User: How does a small helical binder hold a site made mostly of leucine, isoleucine and phenylalanine, with charged residues along its edges? The target is Sec8, an exocyst component from hard ticks, and the binder has 91 residues.

Target: MKLNKDLSSIDEAMTACLQQRKHRYIFEGLGHLIASILINSTSSIQKVNENGIKKVCRDIFAMQQNLTSITMNREVALDYARQYFELFYHSPEDILNLIVEHGAQFQEMEYKNVLLLLHRSLPSSDRDPDSLDALLSRLRDILNEVAVAI

Starting binder: MSAEEKFWKKFLFDLKKLAKLLREALEVILTGGPDEKKEVIDKVKEAKGKIEEVLDEAKDSSGVSEETKELAKKAKRFLKVLVKFIINLLK

Folding the sequences together gives this model.
Amino acid sequence: MKLNKDLSSIDEAMTACLQQRKHRYIFEGLGHLIASILINSTSSIQKVNENGIKKVCRDIFAMQQNLTSITMNREVALDYARQYFELFYHSPEDILNLIVEHGAQFQEMEYKNVLLLLHRSLPSSDRDPDSLDALLSRLRDILNEVAVAI
Amino acid sequence: MSAEEKFWKKFLFDLKKLAKLLREALEVILTGGPDEKKEVIDKVKEAKGKIEEVLDEAKDSSGVSEETKELAKKAKRFLKVLVKFIINLLK
């Protein structure tokens, strides 16, 4: 299941729980909701900075520890979200190498949003559209190769 | 209509407000952005207060099942964690 579901999907799930009296499952999904919000927000953010990424990653870890004390289970979705933001520590080339070496950990659109945001975060003199198009083409090719290995 | 349905609708409404505030907080910290931190923090505290009212109403309601009252206690703990996370992003 994709962790990038929007708020309307959560609203629909909560409405269905009300009709079926399965309300306790709502709180089992809050870690996934938070992770989805964090990851999906990158598509609308105009740029990132390294100190902000560090803070997000540290705060996700702290929240996961706090939620574990409530649920008595590790919130795996928050591991997924933290690892997603850790991608921003890498150059676009290193991200592609990680996929080649370790396989695809995220969906194609999730990787695309990282590359787009890293590109938007470059100084305007460095934002070469042809370099971005080449990176996105390589991303698609790599992901297709890894998907066939399944 | 039922006290049970009324509780879940109010809770969902206020939770969606916090989700929007999380997105605002994330944008502020990631952009290295403008001096909007206090305004977002104030909105988060207001939304927390409204959710706490909803949760406390469920505690006192005779029309709400015991299961829902237990879920409201757990929701209050989750709320504290979520609010702390949003505010910490903005520190």

Expert: It has to shield the greasy surface from water without stranding polar groups. The starting design does so with its first and third helices. Nothing here is measured: every structure and outcome is a computed prediction. Mutations are always in the binder, and each variant is compared with the parent sequence, the best design so far.

User: Is L22F+G32T predicted to bind more tightly or more loosely than the parent sequence?

Expert: Far more loosely, in the model. In helix 1, L22 lies against target I37 and L38; phenylalanine trades L38 for I34. Loop position 32 only grazes target N49 either way. Binder L26 and L89 also lose contacts, so the ring may be disturbing nearby packing.

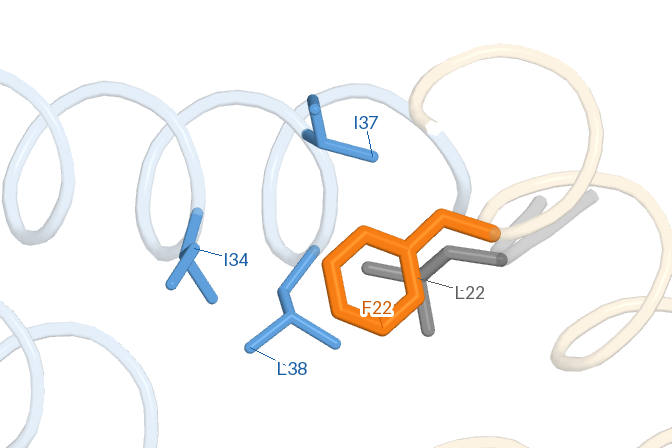
L22F beside target I34, I37 and L38, with the old side chain gray, the new one orange and target residues blue. Here and below, any dashes link polar atoms that lie close in one sampled model; some don't hold up in repeat predictions, and the text doesn't count them.

User: Is predicted binding lost with L12H+R23Y?

Expert: Yes, it declines. Both sit in helix 1. L12 touches target M14, whereas the more polar histidine finds no lasting partner. Position 23 moves from target S41 to I37, and binder L22 loses target L38. Reduced nonpolar burial is a plausible cause.

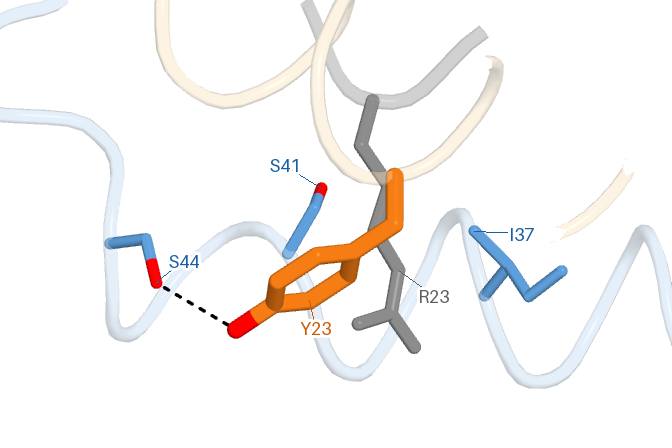
R23Y with target I37, S41 and S44.

User: Should V81F+L82V bind less or more avidly?

Expert: Less avidly, by prediction. In helix 3, V81 nestles among target M63, N66 and L67; phenylalanine keeps only N66 and reaches I70. Shortening L82 nearly removes its contact with target I34. One side chain seems too bulky, the other too short.

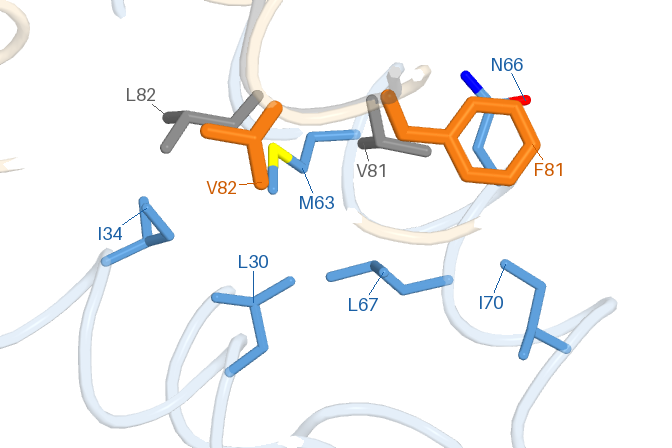
V81F and L82V among target L30, I34, M63, N66, L67 and I70.

User: Say whether L15F+A19L raises predicted binding.

Expert: It does, and this becomes the parent sequence. In helix 1, position 15 moves from target L33 to L30, while L19 covers target L33 and I37, where alanine hardly reached I37. Together they probably bury more hydrophobic surface, outweighing contacts lost by binder L22 and K74.

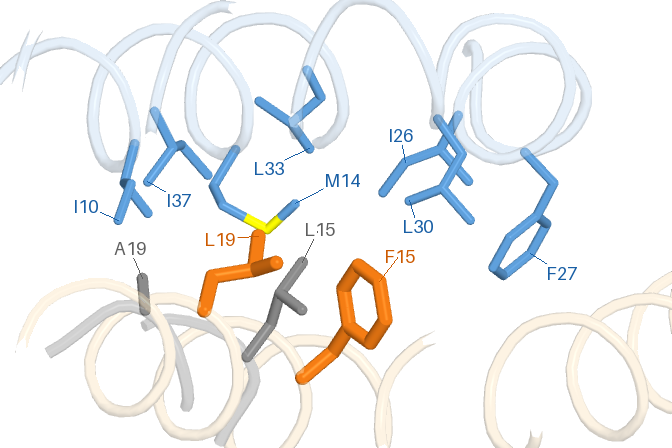
L15F and A19L near target M14, L30, L33 and I37.

User: In deciding what to keep, should we expect F11A+E67D to bind worse?

Expert: Yes, much worse is the prediction. Alanine cannot replace the helix 1 ring lying against target F27, and binder L19 loses target L33. In helix 3, aspartate gives up just a marginal contact with target R24, making the missing ring the likelier cause.

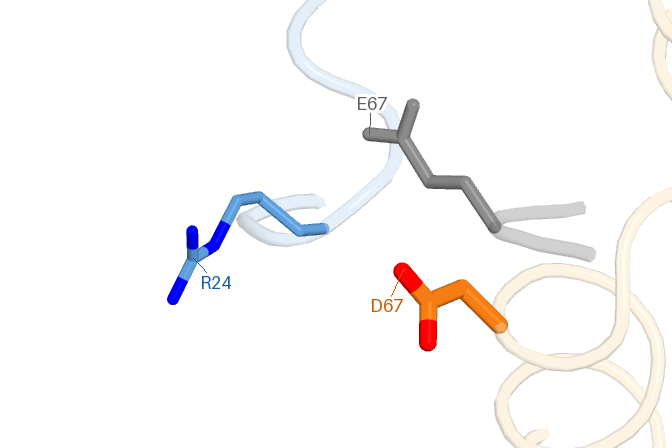
E67D near target R24.

User: Characterise the predicted outcome of E67L+K84F.

Expert: Severely impaired binding in the model. In helix 3, position 67 still only skims target R24, and position 84 loses its faint contact with target N66. Binder W8 even gains target L18. These contacts do not explain the drop, though exposing greasy side chains to water may contribute.

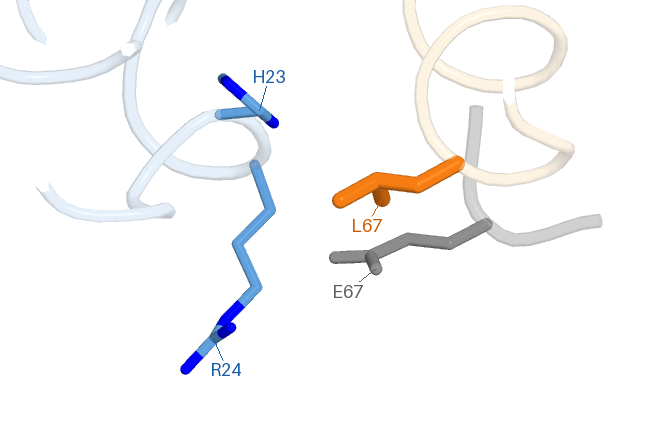
E67L near target H23 and R24.

User: Would F11D+F15I bind more tightly or more loosely?

Expert: Much more loosely, as modelled. Aspartate abandons target F27, and isoleucine leaves target L30, merely brushing M14. Further along, binder I29 and L30 lose their backbone hydrogen bonds to target N49. Removing both rings may unsettle the whole of helix 1.

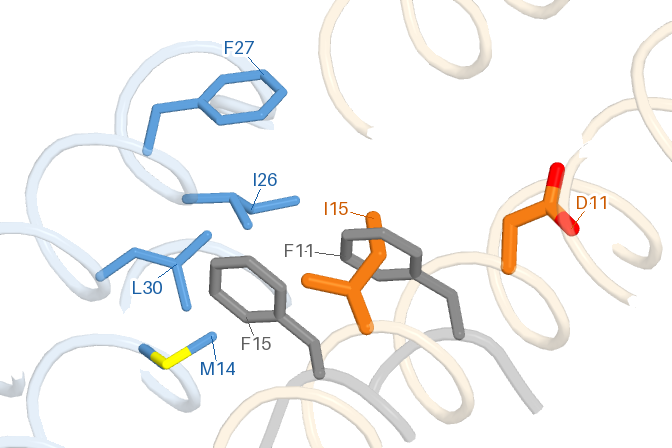
F11D and F15I with target M14, I26, F27 and L30.

User: Does A75V+F85Y lose binding in the model?

Expert: Yes, predicted binding falls sharply, and the binder docks differently. In helix 3, valine keeps target F27 and adds I70. Binder F85 sits among target L38, D59, I60 and M63; tyrosine loses I60. Its hydroxyl may suit this largely nonpolar pocket poorly, though valine's bulk could also matter.

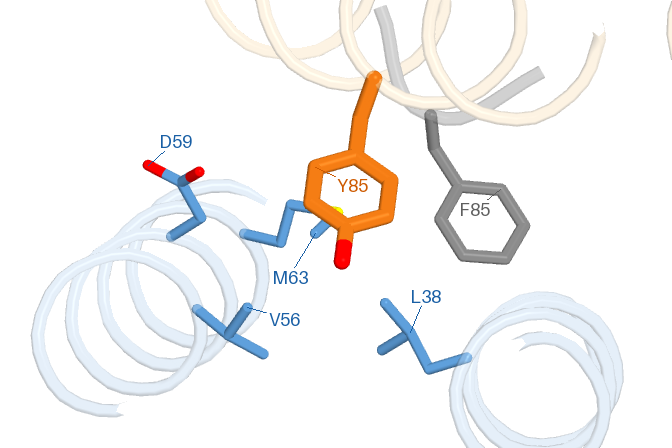
F85Y with target L38, V56, D59 and M63, the old binder laid onto the new pose.

User: Is W8F+F11Q+R77K+L89F expected to bind less or more avidly?

Expert: Far less avidly, with a shifted predicted pose. Positions 8 and 11 still touch target H23 and F27, respectively, but lysine 77 leaves target I70. Near the end of helix 3, F89 turns to target L38, giving up V56 and a backbone hydrogen bond to D59. Binder L26 loses target L38 and I45, perhaps crowded out by that ring.

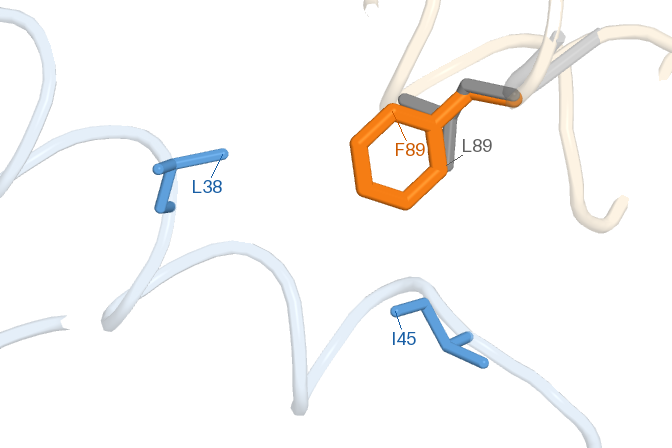
L89F with target L38 and I45, the old binder laid onto the new pose.

User: Say whether K16T+I29V raises modelled binding.

Expert: It does, so both mutations enter the parent sequence. In helix 1, threonine keeps target M14 but drops the salt bridge to target D11. Valine preserves the contact with target K55 and the backbone bond to N49. The benefit may be indirect: binder L19 gains target M14, and binder R23 reaches target L3 and hydrogen-bonds to S44.

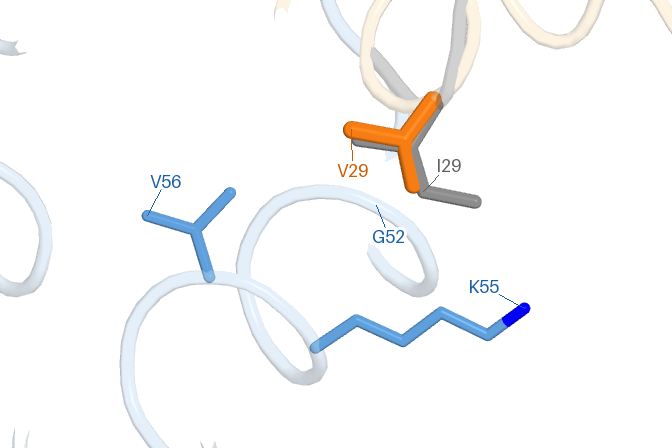
I29V with target G52, K55 and V56.

User: Should we expect worse binding from L26K+R77Q?

Expert: Yes, far worse; the prediction yields no reliable arrangement, so new contacts cannot be read. L26, in helix 1, sits against target L38, I45 and V56, where burying a charge would probably be costly. R77, in helix 3, touches target I70 and hydrogen-bonds to the S69 backbone, which glutamine may not reach.

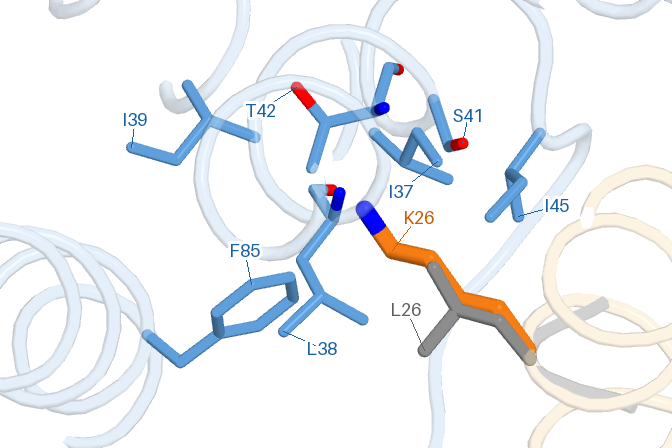
L26K near target L38, I45 and F85, the variant laid onto the earlier design's pose.

User: Characterise the computed outcome of L12M+L71Q.

Expert: Essentially unchanged predicted binding, so the parent sequence stays. Methionine swaps target L18 for I26. In helix 3, glutamine loses target R24 and most of the contact with F27. Binder L22 and L26 gain contacts while T16, L19 and K20 lose some, so the effects may cancel.

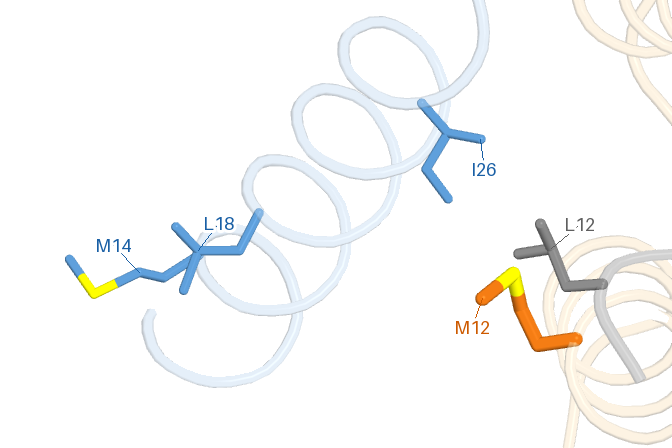
L12M with target M14, L18 and I26.

User: Does E27Y+F85Y bind more tightly or more loosely in the model?

Expert: Far more loosely, with no trustworthy predicted pose. In the parent sequence, E27 of helix 1 rests against target I45, and binder F85 fills its pocket. Tyrosine at 85 again accompanies a large loss, which casts suspicion on the hydroxyl without isolating it.

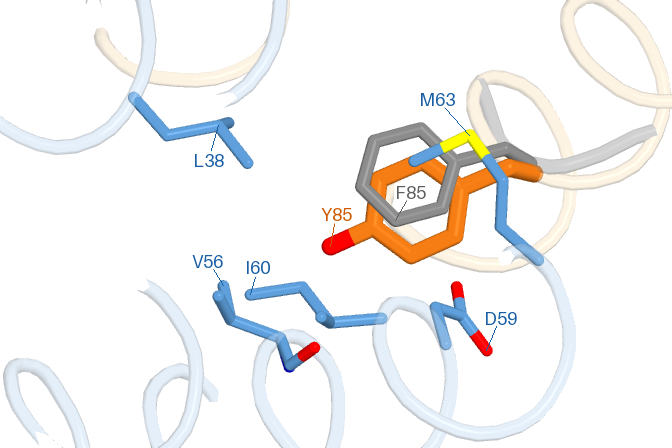
F85Y with target L38, V56, D59, I60 and M63, the variant laid onto the earlier design's pose.

User: Is binding expected to be lost with L12K+T16I+L82F+K91N?

Expert: No, a gain is predicted, and this becomes the parent sequence. K12 keeps target L18, adds M14, forms a salt bridge with D11 and hydrogen-bonds to T15; lysine's greasy stem and charged tip seem suited to this mixed edge. I16 extends from target M14 to I10 and D11, and F82 firms up a faint contact with target I34. Terminal N91 loses a backbone bond to target K55, and binder K20 its salt bridge to target D11. No mutation can be credited alone.

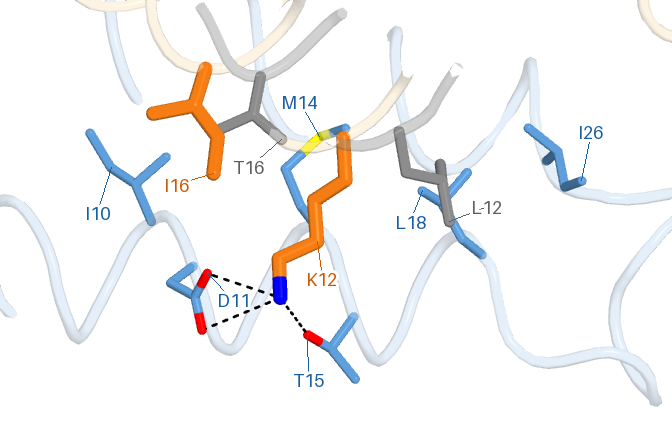
L12K and T16I with target I10, D11, M14, T15 and L18.

User: Should L71I+F85L bind less or more avidly?

Expert: Much less avidly, according to the model. Isoleucine keeps target H23 but exchanges F27 for K22 and I26. Leucine retains target D59 and M63 but loses L38 and I60, suggesting an underfilled pocket. Binder K12 also loses its salt bridge.

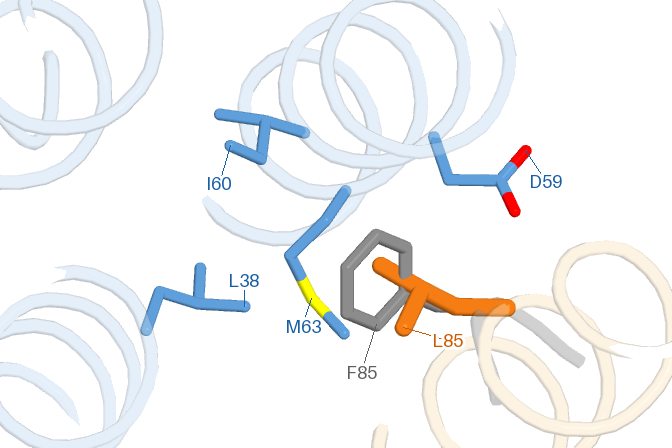
F85L with target L38, D59, I60 and M63.

User: Say whether L19R+K74H+F78Y+F85Y raises predicted binding.

Expert: It doesn't; predicted binding drops steeply and the pose shifts. Arginine keeps target I37 but loses M14 and L33. In helix 3, H74 leaves target F27 and I70 for I26. Y78 holds target L30 and gains I26 but loses F27, I34 and L67, while Y85 trades target I60 for I34. Polar groups probably fit badly on this greasy face.

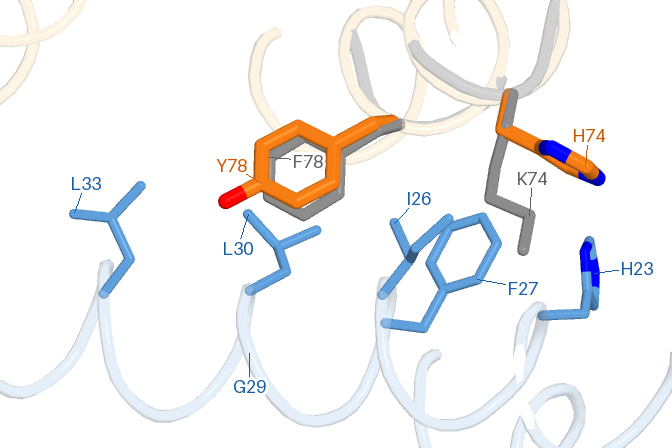
K74H and F78Y near target I26, F27 and L30, the old binder laid onto the new pose.

User: Should we expect L19E+L26M+R77L+L89M to bind worse?

Expert: Yes, far worse in the prediction. Glutamate, like arginine, loses target M14 and L33, suggesting that neither charge suits position 19. M26 loses target I45, while L77 keeps target I70. M89 only brushes target K55, V56 and D59, without the backbone bond. Flexible methionine may fit less snugly than leucine.

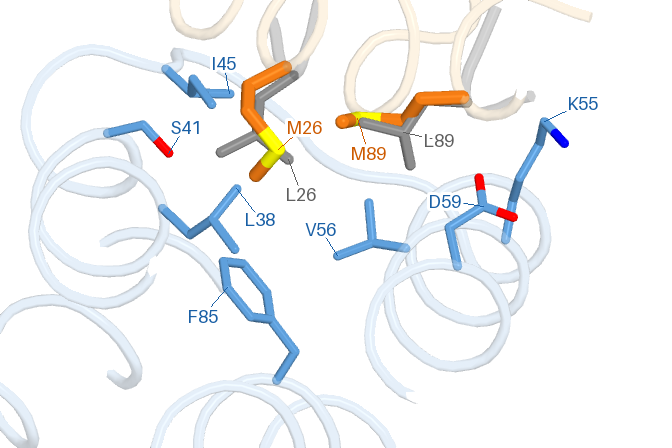
L26M and L89M with target L38, I45, K55, V56 and D59.

User: Which design is best overall, and what does this target want?

Expert: The best carries L12K+L15F+K16I+A19L+I29V+L82F+K91N. It is predicted to bind far better than the start, with a confidently modelled interface.

Final binder: MSAEEKFWKKFKFDFIKLLKLLREALEVVLTGGPDEKKEVIDKVKEAKGKIEEVLDEAKDSSGVSEETKELAKKAKRFLKVFVKFIINLLN

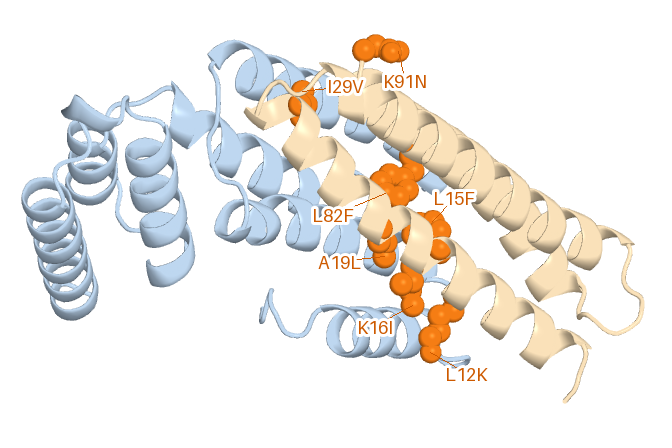
The final complex, with the target pale blue, the binder pale orange and side chains that differ from the start as orange spheres.

Mutations always come in groups here, so preferences at single positions are inferences. The predictions favor a continuous hydrophobic face. On binder helix 1, that means aromatics at 8, 11 and 15, isoleucine at 16, and leucines at 19, 22, 26 and 30, with the backbone of 29 and 30 bonding to target N49. On helix 3, they favor phenylalanines at 78, 82 and 85, a compact valine at 81 and leucine at 89. Charge fits at the rim, where binder K12 and R23 pair with target D11 and D6.

They disfavor charges at binder positions 19 and 26, small or polar residues at 11, tyrosine or leucine at 85, rings at 22, 81 and 89, and added grease at 67 and 84, which scarcely reach the target.